Q: What is the starting design, and how does it sit? It is a nanobody against a DUF4911 domain-containing protein from Nitrospinota.

Target sequence: MTTAPTETVQLRYEVETKDIAYIVSIFECYENFAIVRTIDRSRGWIELITAPHFVEETITMMKALASEISLRRIEDSES

Starting nanobody: QVQLQESGGGLVQAGGSLRLSCAASGSIFSLYAMGWYRQAPGKEREFVATILARGATLYADSVKGRFTISRDNAKNTVYLQMNSLKPEDTAVYYCAVLVALDEYGTDYEKYWGQGTQVTVSS

The predicted pose of the binder on its target:
Amino acid sequence: MTTAPTETVQLRYEVETKDIAYIVSIFECYENFAIVRTIDRSRGWIELITAPHFVEETITMMKALASEISLRRIEDSES
Amino acid sequence: QVQLQESGGGLVQAGGSLRLSCAASGSIFSLYAMGWYRQAPGKEREFVATILARGATLYADSVKGRFTISRDNAKNTVYLQMNSLKPEDTAVYYCAVLVALDEYGTDYEKYWGQGTQVTVSS
């Protein structure tokens, strides 16, 4: 079992598939140190991988995006 | 091809104000995000502010309440109004824009300005 790098936080969202590239491009553009990973493309499930220090900024960026595109945070009920 | 023209930097006293602008020109299908980064000597480049295609704004905590980002879509121009400037705001400020390369938004390109110096004296 490969251990992940320490001190990362995963934030999960459901988005429309057409908006995934836009979201990826935003995080690449602004270097918030969050990496976007697609969990399930057909369901529009993505994961933002970020350092604990940047969690609040990442959430704030996603809230701003929510005012422009359809997205919602997925609760991690299976953790 | 996209070109960025930055202006508005300079020297200002603490407590003062400056307004930066960045105009994008060239073959632009759509401007999806426009914003600013800054880099002070000996420090890593840091995010300052961005404004998204429909007007949503984001700010770094260090500038909230003092800086205001806005855009004029007719001119493809982003502005950063910097008020209540502090010596720690001294940095080179870089405009960054995210340009859509097709009508469906499936291909994007980031462009950077050359940077403009902001110096805040105490």

A: The structures and binding effects are all predictions and may be mistaken. Numbering runs sequentially along each chain, without an antibody scheme.

The nanobody lies against a mostly helical surface. Its A33, Y37, F47 and T50 surround target Y30, and its R45 forms a salt bridge with target E31. CDR2 covers target M61, A64 and L65, with its backbone hydrogen-bonding to target E68. CDR3 rests on the target helix spanning A21 to C29.

Q: Each step changes the nanobody's working design, initially this one. Take G35M, L58A and Y108F. G35 grazes target Y30, L58 packs on target M61 and A64, and Y108 on target A21, Y22 and S25. Is the set predicted to be neutral?

A: Yes, neutral, and it is not kept. M35 reaches target C29, A58 holds only M61, and binder Y37 stops packing on Y30. F108 retains the tyrosine's contacts, suggesting that the ring matters more than the hydroxyl.

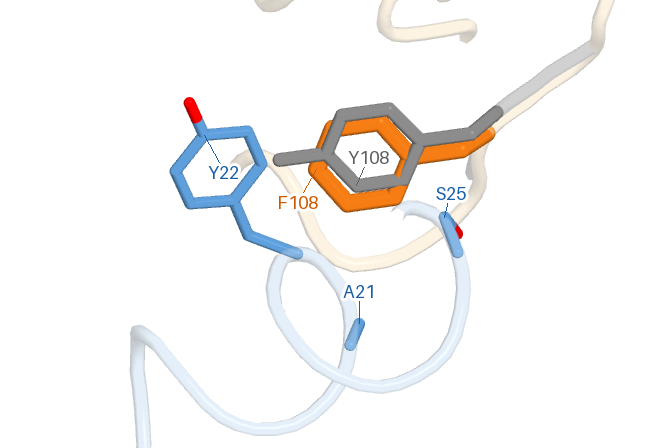
Y108F beside target A21, Y22 and S25, with the old side chain gray, the new one orange and target residues blue. Here and below, any dashes link polar atoms that lie close in one sampled model; only those that persist from model to model count as bonds in the text.

Q: Are A53P and E103D predicted to strengthen or weaken binding? A53's backbone hydrogen-bonds to target E68, while E103 has no steady contact.

A: Neither; predicted binding stays about the same, and the working design stands. Proline has no backbone NH to donate and only brushes target Y22 and E68, so that bond seems dispensable here. D103 stays clear of the target.

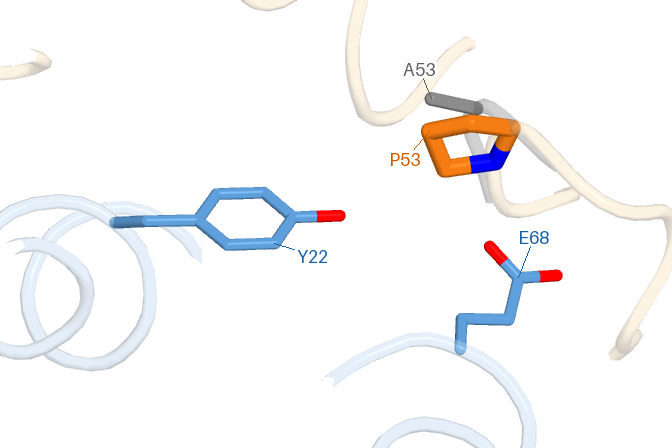
A53P with target Y22 and E68.

Q: G35 skims target Y30, and CDR2's L52 packs on target A64, L65 and E68. In which direction do G35L and L52R push predicted binding?

A: Downward, so both are dropped. No reliable pose emerges. A charged arginine may suit the largely nonpolar patch poorly, though L35 could also be responsible.

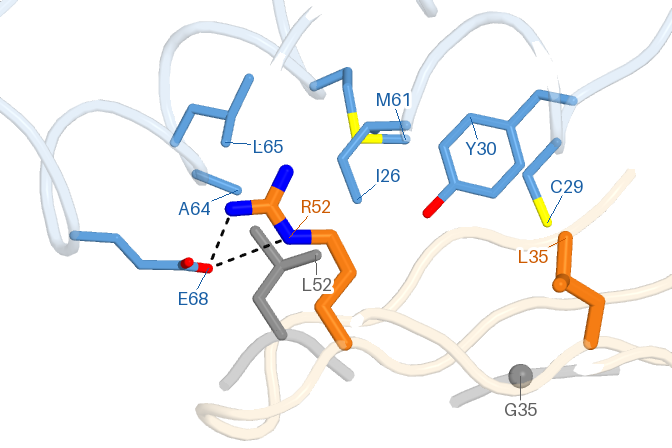
L52R and G35L near target Y30, A64, L65 and E68.

Q: Sort Y32W, A56E and V97L as stronger, weaker or unchanged. Y32 rests on target Y22, A56 packs on target A64 and E68 with a backbone bond to the latter, and V97 has no steady contact.

A: A weaker predicted binder, which is discarded. Its placement is uncertain, but E56 might be repelled by target E68, or either larger hydrophobic residue might disturb its loop.

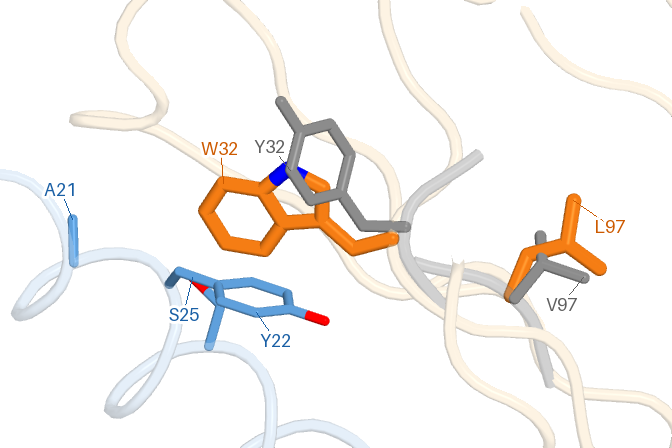
Y32W and V97L, laid onto the earlier design's pose, with target A21, Y22 and S25.

Q: Would you expect L52F and T106H to help engagement? L52 lies on target A64, L65 and E68, and CDR3's T106 just reaches target A21.

A: No, they should hinder it, and neither stays. There is no dependable pose. Phenylalanine is nonpolar like leucine, so if position 52 is the cause, shape probably matters too.

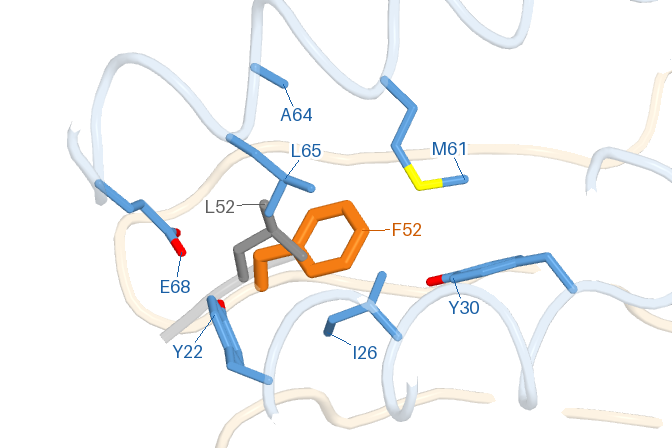
L52F among target M61, A64, L65 and E68.

Q: Are G35S, A53S and V97I neutral for predicted binding? G35 brushes target Y30, A53 bonds to target E68 through its backbone, and V97 makes no lasting contact.

A: No, they are predicted to be detrimental and are left out. With the pose unresolved, contacts cannot explain why such modest changes hurt.

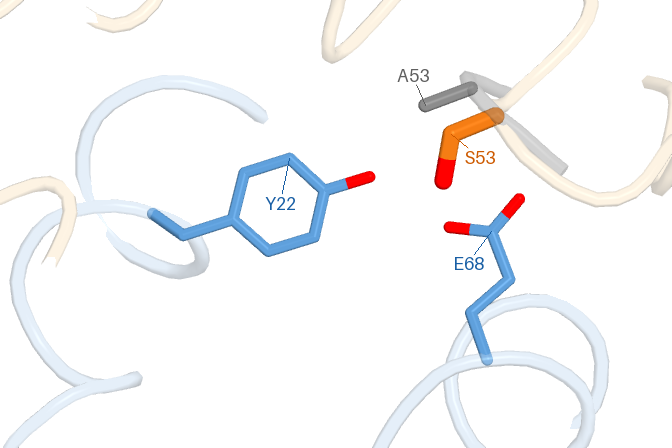
A53S next to target Y22 and E68.

Q: Do A33I, L52W and R54H strengthen or weaken predicted binding? A33 packs on target Y30, and L52 on target A64, L65 and E68. R54 leans on that glutamate and hydrogen-bonds with it.

A: They are predicted to weaken it greatly and are rejected. No convincing pose remains. Extra bulk at 33 and 52 may crowd the interface, while histidine lacks arginine's reach and dependable positive charge.

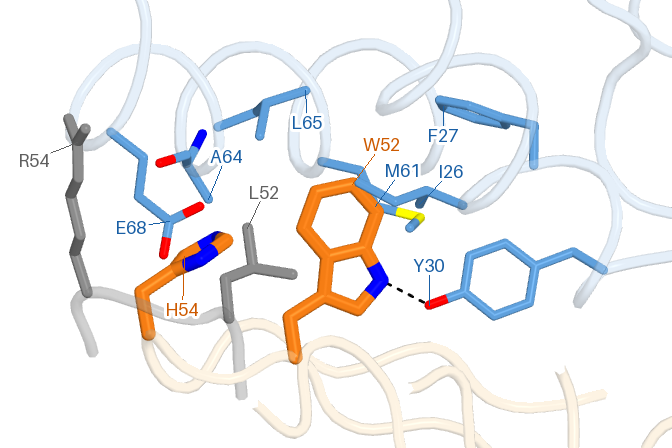
L52W and R54H near target M61, A64, L65 and E68.

Q: Which way do R54V and T106V move predicted binding? R54 packs and bonds against target E68, and T106 grazes target A21.

A: Downward, so the starting design remains. The pose is uncertain. Valine removes a positive charge near the target's glutamate and may strain the CDR2 turn, but T106V could contribute.

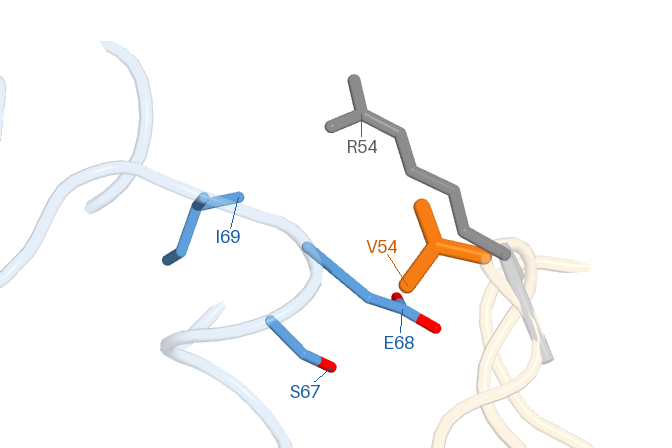
R54V, laid onto the earlier design's pose, with target S67, E68 and I69.

Q: Where do Y32R and L58V fall: stronger, weaker or unchanged? CDR1's Y32 packs on target Y22, and CDR2's L58 on target M61 and A64.

A: A stronger predicted binder, and the new working design. R32 still packs on target Y22, adding a backbone hydrogen bond to it and a salt bridge with E68. V58 settles on target T60 and M61. Binder F47 gains target F33 and binder T50 gains M61, although CDR2 loses some bonds to E68. Charge pairing or closer packing could explain the gain; neither change is isolated.

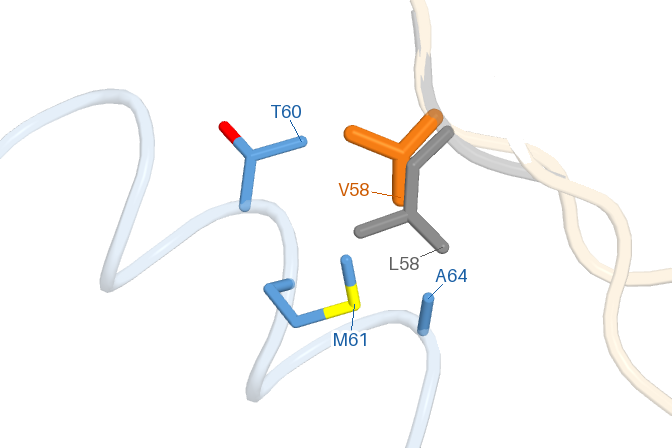
L58V with target T60, M61 and A64.

Q: Would you expect A33K and A53H to help? A33 now lightly touches target I26 and Y30, and A53's backbone bonds to target E68.

A: No, they should hinder engagement, so they are dropped. K33 packs on target I26 and Y30 and bonds to the backbone of I26, while H53 keeps the E68 bond. The contacts do not explain the loss, though partly burying lysine's charge could be costly.

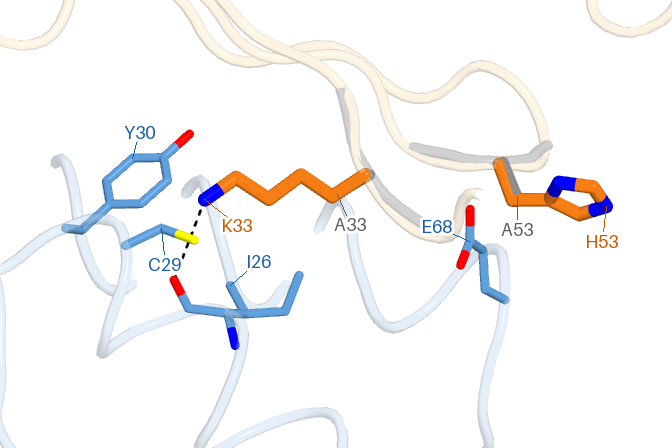
A33K and A53H with target I26, C29, Y30 and E68.

Q: Are G35S and K110L predicted to be neutral? G35 skims target Y30, and CDR3's K110 packs on target C29.

A: Yes, neutral, and they are not adopted. S35 and L110 make the same contacts as before, suggesting that the touch on C29 needs no positive charge.

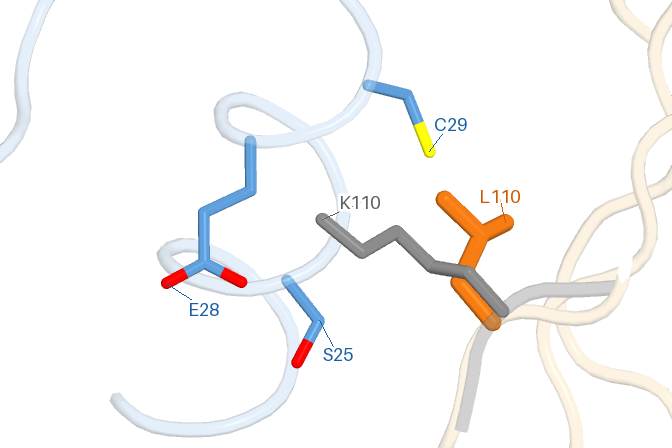
K110L beside target S25, E28 and C29.

Q: Are R32H, L52F and R54I predicted to strengthen or weaken binding? R32 engages target Y22 and E68, L52 covers target A64 and L65, and R54 holds target E68.

A: They are predicted to weaken it sharply and are discarded. No trustworthy pose is found. Removing both arginines near the target's glutamate may compound a poor fit of the ring at 52.

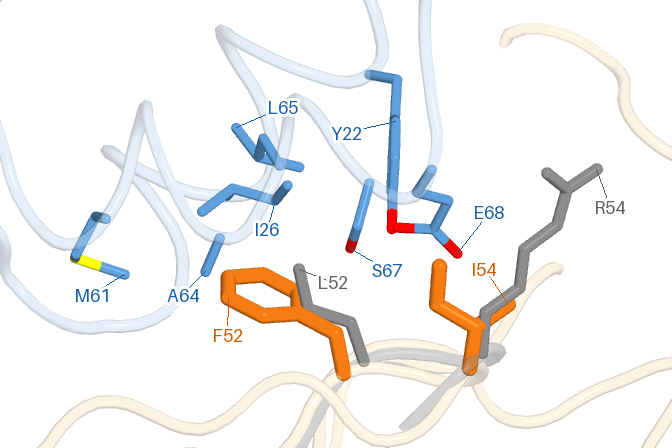
L52F and R54I around target A64, L65 and E68.

Q: In which direction do L52Y and G105S push predicted binding? L52 sits on target A64 and L65, and CDR3's G105 brushes target K18 and A21.

A: Downward, and the working design stands. Y52 additionally reaches target I26 and E68, and binder G55 and A56 regain backbone bonds to E68. However, R32 loses its salt bridge, T50 leaves target M61, V58 leaves target T60, and S105 has no steady contact. The ring may gain its contacts by displacing its neighbors.

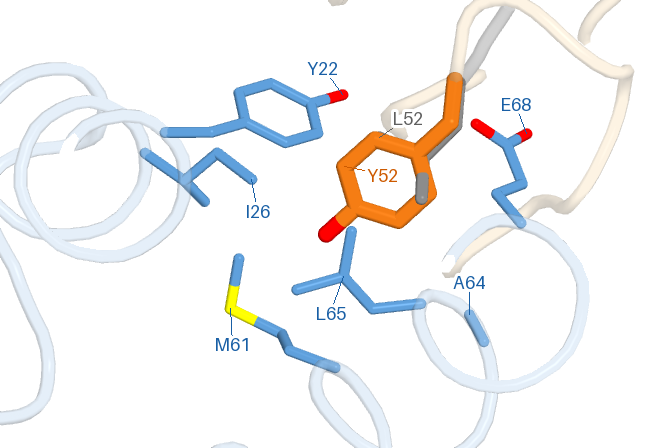
L52Y among target I26, A64, L65 and E68.

Q: Sort L31I, T50V and K110S as stronger, weaker or unchanged. L31 has no steady contact, T50 hydrogen-bonds to target Y30 and packs on M61, and K110 lies on target C29.

A: A stronger predicted binder, which becomes the working design. V50 gives up the hydrogen bond and packs on both Y30 and M61. I31 stays clear, S110 keeps C29, and binder F47 loses target F33. Swapping threonine's hydroxyl for a methyl plausibly suits this greasy spot, though the changes share the credit.

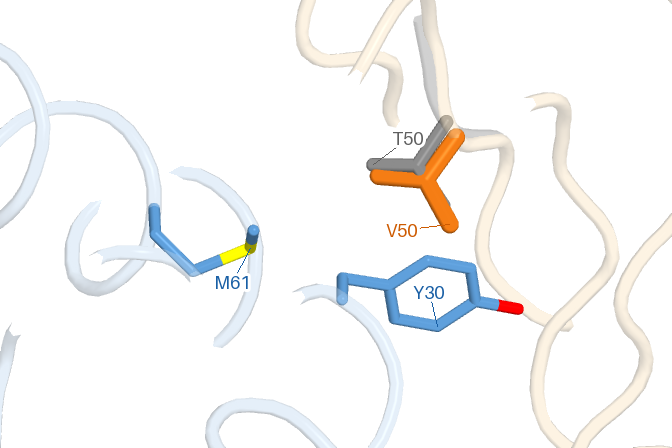
T50V with target Y30 and M61.

Q: Would you expect R32G, A33P and A53S to help? R32 now just packs on target Y22, A33 packs on target Y30, and A53's backbone bonds to target E68.

A: No, predicted engagement seems unaffected, and they are not kept. G32 loses contact, but P33 packs on target Y22, I26 and Y30 and forms a backbone bond with Y30, perhaps compensating. S53 retains the E68 bond.

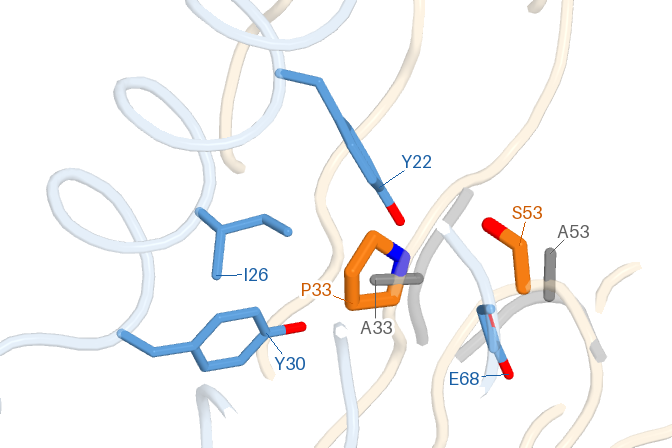
A33P and A53S with target Y22, I26, Y30 and E68.

Q: Are A33R and R54D neutral for predicted binding? A33 rests on target Y30, and R54 packs on target E68 and bonds to it through the backbone.

A: No, they are predicted to be severely detrimental and are rejected. Without a credible pose, the likely culprits are a long, charged residue crowding target Y30 and an aspartate repelling target E68.

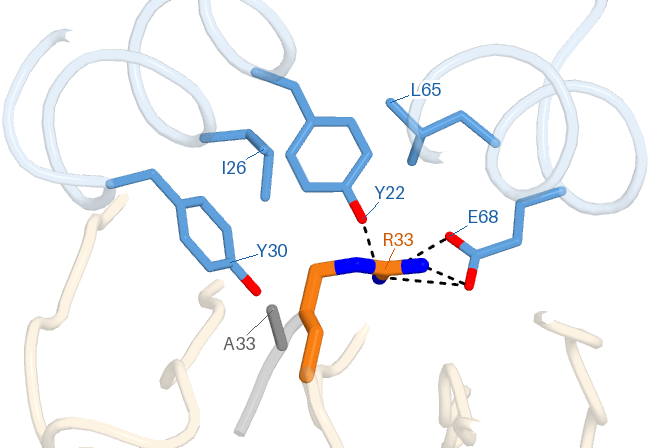
A33R near target Y22, I26, Y30 and E68.

Q: Do L52K and A96L strengthen or weaken predicted binding? L52 packs on target A64, L65 and E68. CDR3's A96 packs on target Y30, with a backbone hydrogen bond to it.

A: They are predicted to weaken it heavily, so neither stays. No firm pose emerges. Lysine brings charge to a mostly nonpolar patch, and leucine at 96 may leave the target's tyrosine too little room.

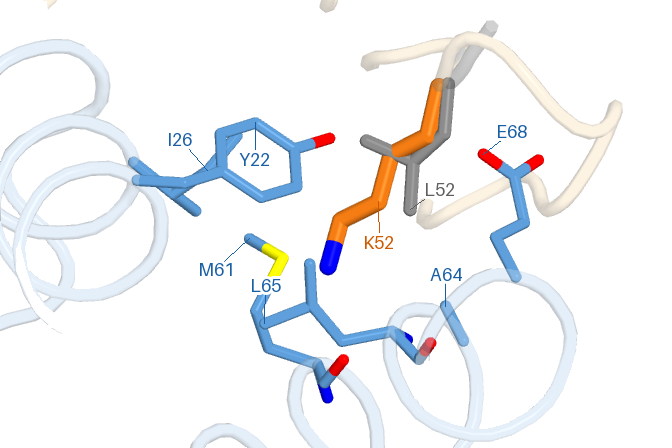
L52K, laid onto the earlier design's pose, with target A64, L65 and E68.

Q: Which design is best overall?

A: The one carrying L31I, Y32R, T50V, L58V and K110S. It is predicted to bind far better than the start, with moderate confidence in its interface.

Final nanobody: QVQLQESGGGLVQAGGSLRLSCAASGSIFSIRAMGWYRQAPGKEREFVAVILARGATVYADSVKGRFTISRDNAKNTVYLQMNSLKPEDTAVYYCAVLVALDEYGTDYESYWGQGTQVTVSS

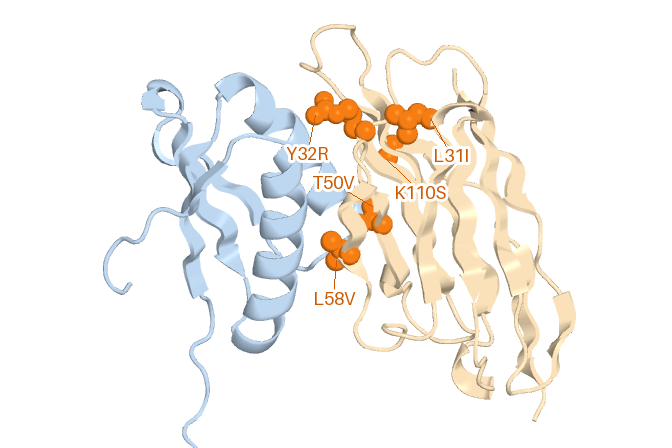
The whole final complex, with the target pale blue, the binder pale orange and side chains that differ from the start as orange spheres.

Q: What does this target want from a binder?

A: The predictions favor a snug, largely nonpolar cradle for target Y30: small residues at binder positions 33 and 96, aromatic Y37 and F47, and valine at 50. Binder V50, L52 and V58 cover the target helix from T60 to E68, while L98 and an aromatic ring at 108 cover the one bearing Y22 and S25. Arginine is favored at 54, beside target E68. It also suits 32, although that salt bridge is absent from the final model. Positions 53 and 110 appear more tolerant.

The predictions argue against rings or charges at 52, bulky residues at 33 and acidic ones near target E68. Every variant replacing L52, R54 or the non-contacting V97 fares worse, but each carries other changes, so these preferences remain inferences.